The starting design was a helical minibinder of 70 residues, modelled with its second and third helices lying across the strands and neighboring loops of its target, large ribosomal subunit protein uL18 from Ehrlichia chaffeensis.

Target sequence: MVYNCGTRLERRKKRVRLKLKRNSSLLRLSIFKSNRHFYVQLIDDKCGRTFASASTLEREVVALTNRRVNSDSVKIVAKLMSDRLNKLDNCKKFIFDRGLYKYTGIVSEFANELRSYGFEF

Starting binder sequence: SIKELGRIYKREILEEQALYENKEVLNLLNQQIKMLEILVENVDSEEEFEKLYQEVKEDFSKQIEEVLSQ

In silico complex, binder last:
């Protein structure tokens, strides 16, 4: 990590605040959640392309979770995502993008479970 | 049909993308398209599809507003 927290933000006043390393060579693991949905995507910010995704909206996951979003649901999504990520070449490290959500609760449980499958972020 | 609804909603998202130059907003709209496609492939009832897609649409709208307000 090359940045400290104090000096860079003021140089970007002409633009909407940007997350660090948006143009990084690493793909971004992006999370969205609501009361009924949890989805995760692996995104290449250079082209906006999604390389892999997993969601509680998928039929397979709905059957196991009955559309509940809780600790068990996000672990199922993490397993499914790990299987899909393993199909991609050299895809073990990402930038974690929790969006507007704090790193707590089901977000942290998802992340920890995915890390247990050997992914780094 | 759900496939026709999916085509209609995708067109709406693509038209919305034309309103923005902000890369983060454009990326969010691309992600919304992917979630729409997941619903088209996984939901069998038009009633349920509409309900779920409205929830997805609201999630992305909130994120877009946060980006634009910052």
């Amino acid at each position: 990590m090359v940045y400290n927290c104090g000096t860079r933000l003021e140089r970007r006043k002409k633009r909407v605040r940007l997350k660090l390393k948006r143009n990084s060579s690493l793909l971004r693991l992006s999370i969205f959640k609501s009361n009924r949905h949890f989805y995760v995507q692996l995104i290449d910010d250079k082209c906006g392309r999604t390389f892999a995704s997993a969601s509680t909206l998928e039929r397979e996951v709905v059957a196991l979770t009955n559309r509940r979003v809780n600790s068990d649901s996000v672990k199922i999504v993490a397993k499914l995502m790990s299987d899909r990520l393993n199909k991609l070449d050299n895809c073990k490290k990402f930038i974690f993008d929790r969006g507007l959500y704090k790193y707590t609760g089901i977000v942290s449980e998802f992340a920890n479970e995915l890390r247990s499958y050997g992914f780094e972020f | 049909s759900i496939k026709e609804l999916g085509r209609i909603y995708k067109r709406e998202i693509l038209e919305e993308q034309a309103l923005y130059e902000n890369k983060e907003v454009l990326n969010l709209l691309n992600q919304q398209i992917k979630m729409l496609e997941i619903l088209v492939e996984n939901v069998d009832s038009e009633e349920e599809f509409e309900k779920l897609y409205q929830e997805v649409k609201e999630d992305f709208s909130k994120q877009i507003e946060e980006v634009l307000s910052q």

From helix 2, Leu28 rested on target Phe32, Met35 on target Tyr39 and Gln41, and Asn42 on target Glu58 and Arg59. From helix 3, Phe60 met the same two aromatic rings, while Asp59 hydrogen-bonded to target Ser34 and Tyr39. Binder Asp44 and Glu48 formed salt bridges with target Arg59 and Arg67, respectively.

All structures and changes in binding described here were computed, not measured. Each variant was made from, and compared with, the best design up to that point, called the template.

The predicted effect of Glu24→Met together with Gln63→Val was favorable for binding. Glu24, on helix 2, had only grazed target Arg17, whereas methionine packed against target Leu100, a natural partner for a nonpolar side chain. On helix 3, Val63 kept the glutamine's contact with target Phe32 but gave up its hydrogen bond to target Tyr101. The new hydrophobic contact may have outweighed that loss, although neither mutation was tested alone. This variant became the template.

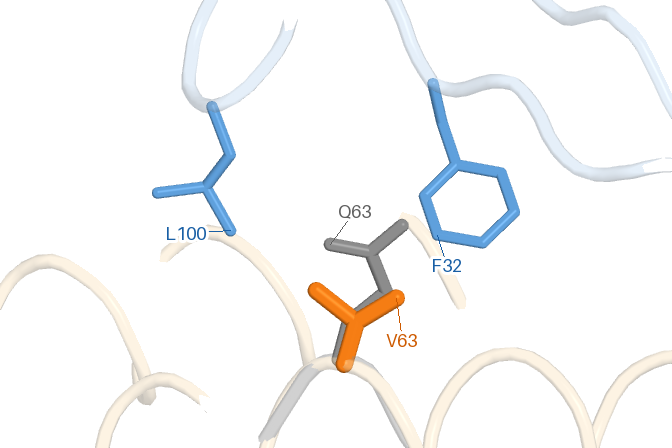
Gln63→Val near target Phe32 and Leu100, with the old binder laid onto the new pose, the old side chain in gray, the new one in orange and target residues in blue. The close-ups each come from a single predicted structure, whose polar contacts are dashed; the discussion ignores those that don't recur across predictions.

The modelled interaction between the target and the Phe60→Ala variant suffered severely. The phenylalanine on helix 3 had packed against target Phe32, and with only a methyl group in its place the binder could not be positioned reliably. Alanine probably left too little nonpolar surface to cover the target's ring or to support the binder's own helices. Phe60 was retained.

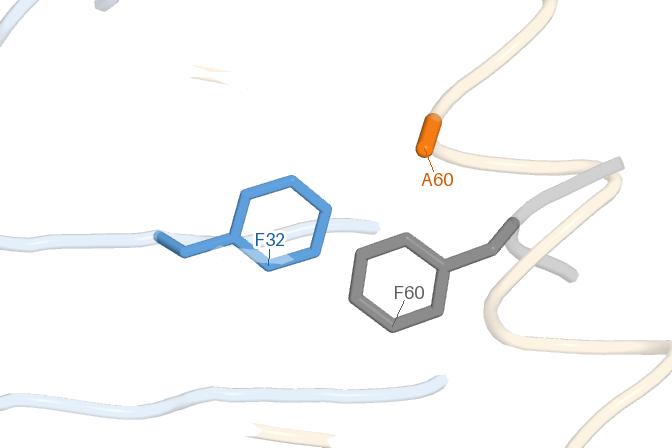
Phe60→Ala beside target Phe32.

Once Leu28→Phe and Asp59→Asn were made, the predicted interaction was badly undermined. Leu28 on helix 2 had lain against target Phe32. In the template, Asp59 on helix 3 touched that ring too, hydrogen-bonded to target Ser34 and formed a salt bridge with target Arg36. No dependable pose emerged for the variant. A bulkier residue 28 could have crowded the ring, and a neutral amide cannot make the salt bridge, so either mutation might have been responsible. Neither was kept.

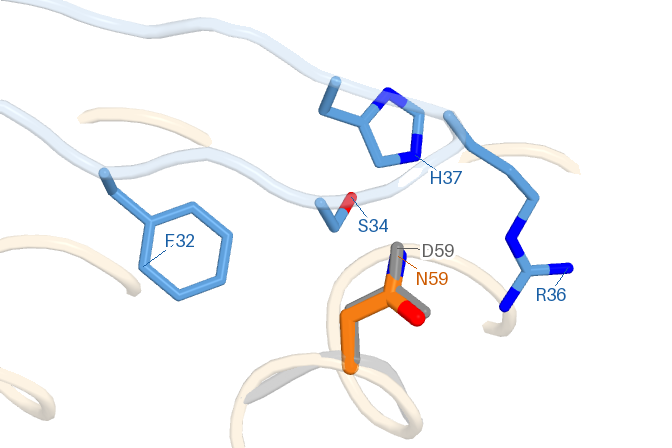
Asp59→Asn among target Phe32, Ser34, Arg36 and His37, with the variant laid onto the earlier design's pose.

For the variant combining Met24→Glu and Asn42→Lys, predicted affinity fell far below that of the template, which stayed in place. The first mutation withdrew the methionine that lay on target Leu100. The second replaced an asparagine at the end of helix 2 that packed against target Glu58 and Arg59 and hydrogen-bonded to the latter's backbone. Lysine seems poorly suited there, being long and of the same charge as arginine, but the variant's placement was too uncertain to confirm this.

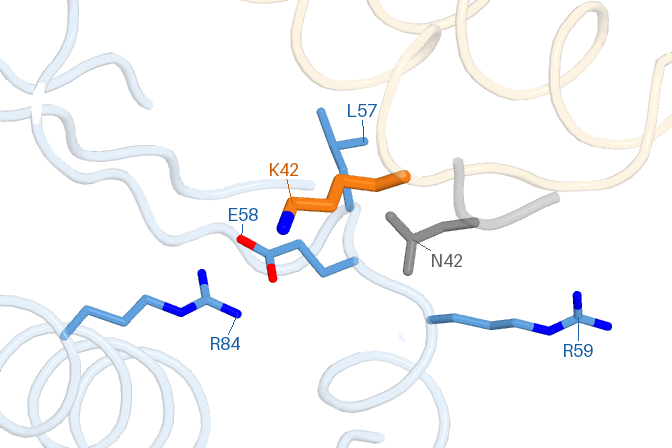
Asn42→Lys with target Leu57, Glu58, Arg59 and Arg84.

Asn42→Ser, made alone, had an unfavorable effect on computed binding and was set aside. Again the binder found no well-defined position. Serine can form hydrogen bonds, but it is shorter than asparagine and may have failed to reach the backbone of target Arg59. Being small and polar was evidently not enough at this site.

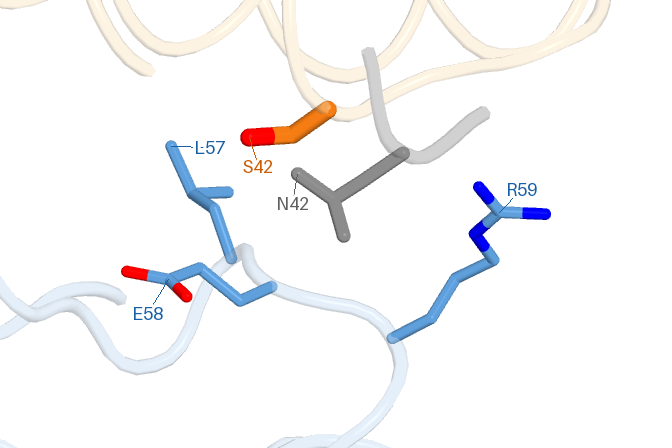
Asn42→Ser beside target Leu57, Glu58 and Arg59.

With Met35→His and Asn42→Asp, the predicted interaction between binder and target suffered greatly, and the template stood. Met35, midway along helix 2, had nestled among target His37, Tyr39 and Leu57, where a rigid, more polar imidazole might fit less well. Aspartate preserves the shape of Asn42 but lacks its amide hydrogen-bond donor, and would bring a negative charge near target Glu58. With no trustworthy pose and two simultaneous mutations, both explanations remained conjectural.

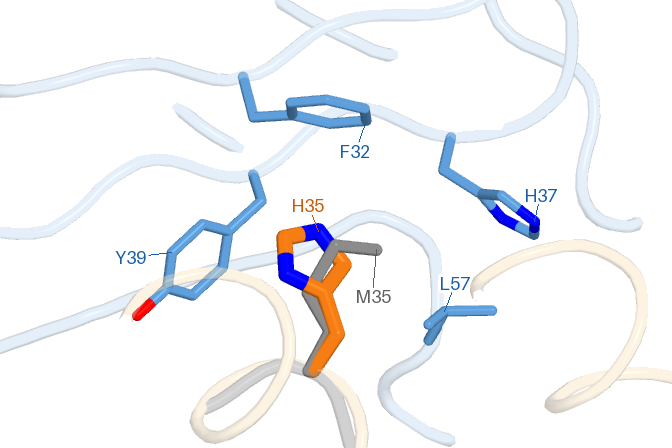
Met35→His among target Phe32, His37, Tyr39 and Leu57, with the variant laid onto the earlier design's pose.

Once Lys34→Gly was made, the modelled interaction was greatly strengthened. The lysine on helix 2 had leaned on target Tyr39, which glycine scarcely reached, and binder Gln31, a turn away, gained a hydrogen bond to the backbone of target Ile31. Glycine usually destabilizes a helix, but removing a long, charged side chain may have let this one settle more closely against the target's strands. The mutation was carried forward in the new template.

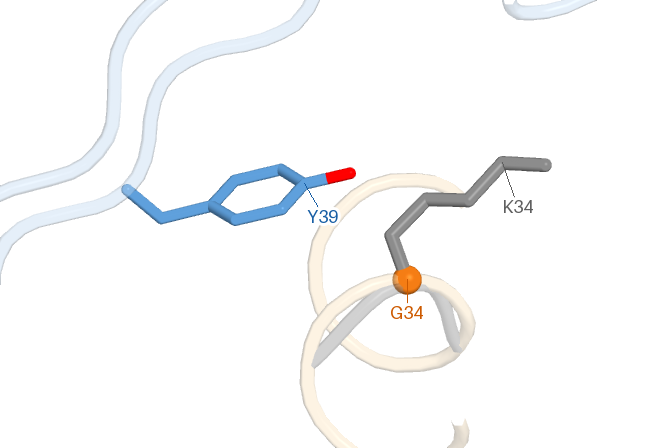
Lys34→Gly beside target Tyr39, with the old binder laid onto the new pose.

For the Glu21→Leu and Asp59→Val variant, expected affinity fell, and the template was retained. Binder position 21, in a loop, made no lasting target contact with either side chain. Val59 still touched target Phe32 but lost the hydrogen bond to target Ser34 and the salt bridge to target Arg36. The binder also shifted, drawing Met24 off target Leu100 and Leu28 off target Phe32, which suggests that the aspartate's polar contacts had helped hold it in register.

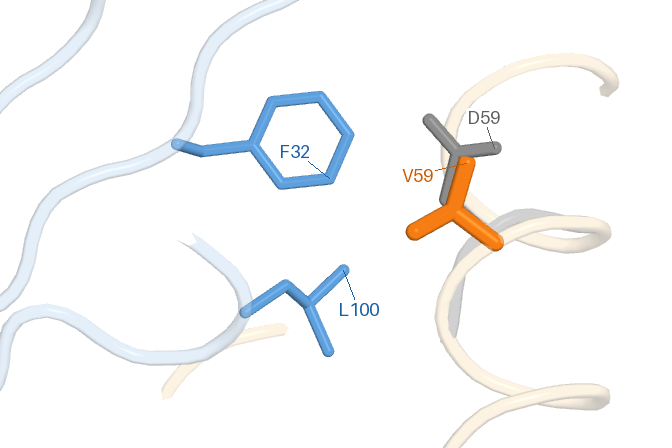
Asp59→Val with target Phe32 and Leu100, the old binder laid onto the new pose.

The computed effect of Lys51→Arg was essentially neutral for binding. The lysine on helix 3 had no persistent partner on the target. Arginine brought its positive charge near target Arg67, while binder Glu55 gained a hydrogen bond to target His37. Repulsion and attraction may have roughly cancelled, and the template kept its lysine.

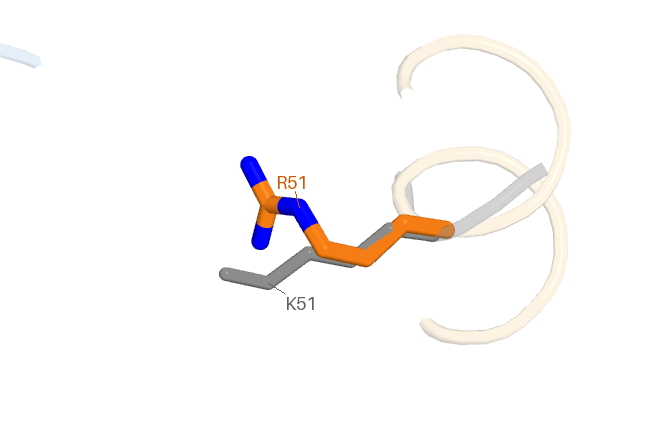
Lys51→Arg, with no target residue close enough to be drawn.

The predicted interaction between the target and the variant bearing Asn42→Met and Val43→Leu suffered heavily. Methionine still packed against target Glu58, but the hydrogen bonding to target Arg59 vanished. In the adjoining loop, Leu43 lost the valine's faint contact with that arginine. The binder slid, and its Gln31 let go of the backbone of target Ile31. Loss of the asparagine's amide was a likely cause, in keeping with the serine result, although the leucine may have contributed. Both mutations were dropped.

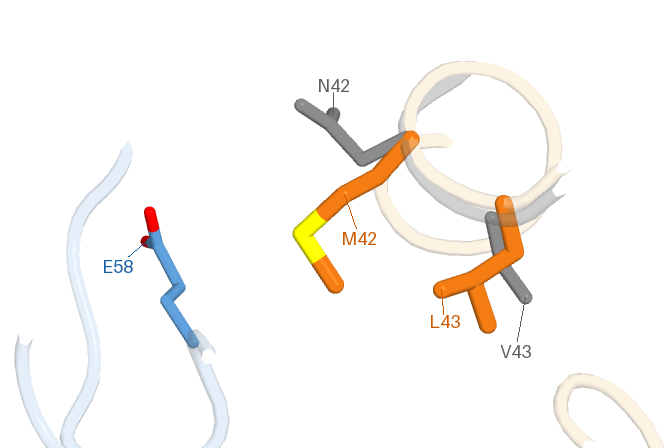
Asn42→Met and Val43→Leu near target Glu58, with the old binder laid onto the new pose.

After Val67→Glu was made, the modelled interaction was preserved at about the level of the template. Near the end of helix 3, valine had packed against target Leu100, which glutamate merely brushed. This peripheral contact apparently contributed little, and the template went unchanged.

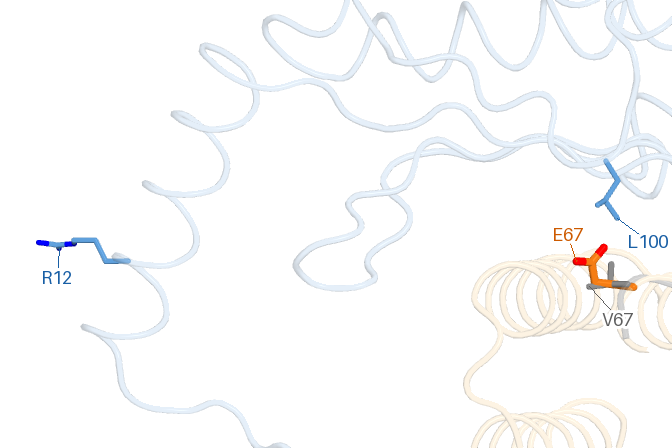
Val67→Glu with target Arg12 and Leu100.

For the variant with Val56→Met and Val63→Met, both on helix 3, predicted affinity declined. Val56 had sat against target His37, but the longer methionine hardly touched it. Met63 left target Phe32 for target Leu100 and Tyr101. The larger side chains thus moved the packing elsewhere, and the new contacts may not have repaid those surrendered. Neither mutation was carried forward.

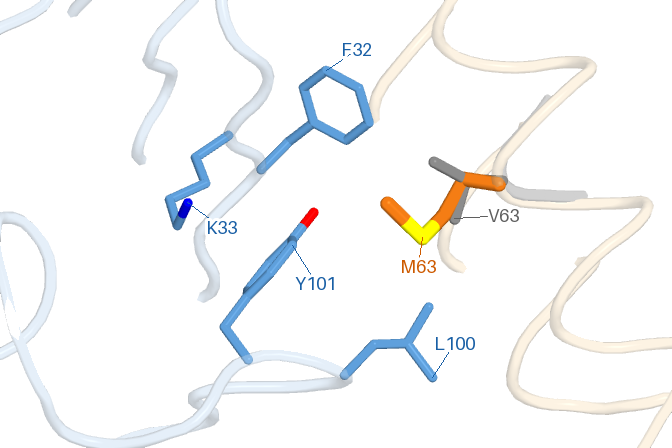
Val63→Met among target Phe32, Lys33, Leu100 and Tyr101.

Glu21→Asp paired with Glu55→Trp was predicted to be strongly unfavorable for binding, and the pair was discarded. Binder residue 21 still had no stable contact with the target. On helix 3, Glu55 had packed against target Arg36 and made a backbone hydrogen bond to it, whereas tryptophan kept only the packing. Exchanging an acid for a bulky ring beside an arginine was plausibly costly, though the contacts alone did not explain so large a drop.

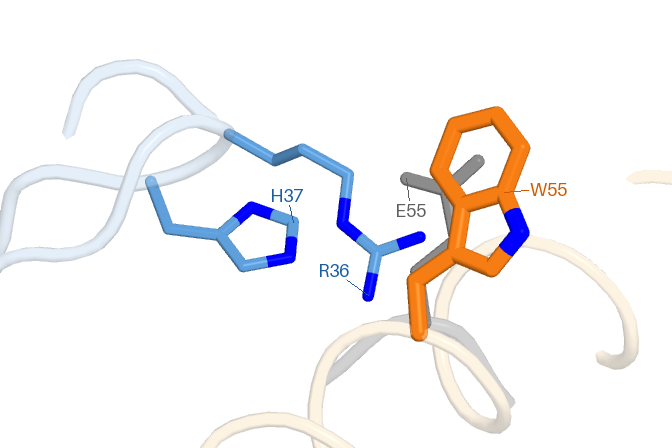
Glu55→Trp beside target Arg36 and His37.

In the Asn22→Tyr and Asp59→Ile variant, the computed interaction with the target suffered sharply. Binder position 22, in a loop, had no consistent target partner before or after. Ile59, like valine earlier, touched target Phe32 but could not bond to target Ser34 or Arg36, and the binder adopted a different pose. This again implicated the carboxylate, although Asp59 was never mutated alone. The template remained as it was.

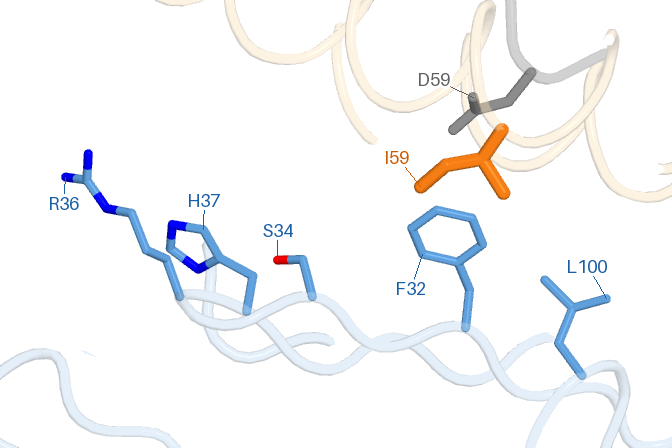
Asp59→Ile with target Phe32, Ser34, Arg36, His37 and Leu100.

Once Phe60→Val and Val63→Gln were made, the predicted interaction was strengthened. Val60 maintained contact with target Phe32, so a branched aliphatic group appeared sufficient in this setting, though alanine had fared badly in an earlier one. The restored Gln63 packed against target Phe32, Leu100 and Tyr101, and hydrogen-bonded to that tyrosine and to the backbone of target Lys33. Binder Glu55 also gained a hydrogen bond to target His37. The smaller residue 60 may have let the glutamine approach more closely, but their contributions were not separated. Both entered the template.

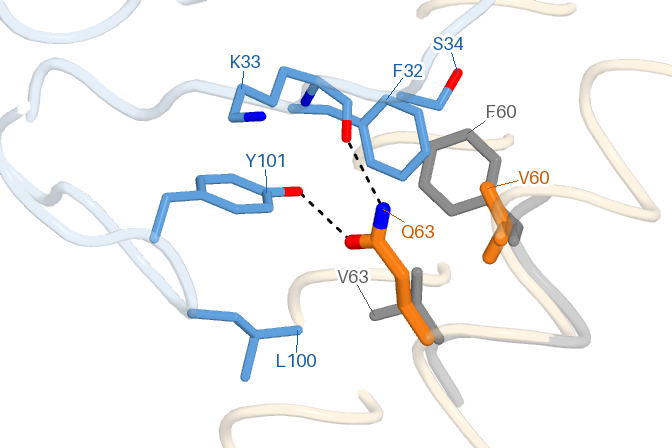
Val63→Gln and Phe60→Val with target Phe32, Lys33, Ser34, Leu100 and Tyr101.

For the Gln31→Ser and Gln63→Asp variant, expected affinity stayed about level with the template. On helix 2, Ser31 still lay against target Phe32 and Tyr39 but lost the hydrogen bonds to target Ser30 and Ile31. Asp63 held on to target Leu100 and Tyr101 while releasing target Phe32 and Lys33. New packing of binder Met24 on target Gly99 and binder Glu66 on target Leu100 may have compensated, though binder Val67 left that leucine. The variant was not adopted.

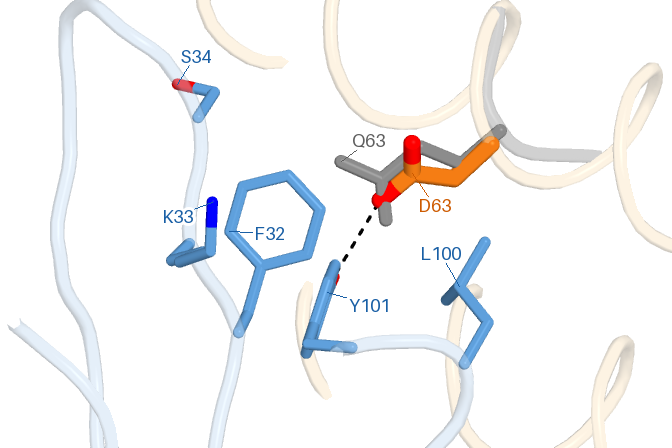
Gln63→Asp with target Phe32, Lys33, Ser34, Leu100 and Tyr101.

The best design overall therefore differed from the start by Glu24→Met, Lys34→Gly and Phe60→Val, with position 63 returned to glutamine. Its predicted binding was far better than that of the starting design, and its interface was modelled with confidence.

Final binder sequence: SIKELGRIYKREILEEQALYENKMVLNLLNQQIGMLEILVENVDSEEEFEKLYQEVKEDVSKQIEEVLSQ

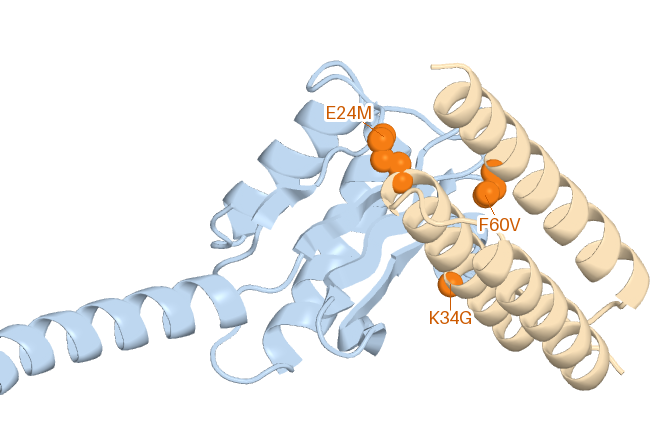
The whole final complex, with the target in pale blue, the binder in pale orange and the side chains that differ from the start as orange spheres.

Taken together, the predictions favored a binder that covered the target's nonpolar surface with side chains of moderate size: Leu28 and Val60 on target Phe32, Met35 and Ile38 on target Tyr39 and Leu57, Val56 on target His37, and Met24 on target Leu100. Glycine was much preferred to lysine at binder position 34, facing target Tyr39. Around this patch they favored well-matched polar groups, notably the amide of Asn42 at the backbone of target Arg59 and the carboxylate of Asp59 at target Ser34 and Arg36. Acids at binder positions 44, 48, 55 and 58 met the target's arginines. Glutamines at binder positions 31 and 63 reached the target's backbone, although serine and aspartate together served about as well, and positions 51 and 67 each tolerated the substitution tried.

The predictions disfavored alanine at binder position 60 and every variant that replaced Asn42. On the less direct evidence of paired mutations, they also argued against removing the charge of Asp59, placing rings at positions 28, 35 or 55, and lengthening the valines at 56 and 63 to methionine.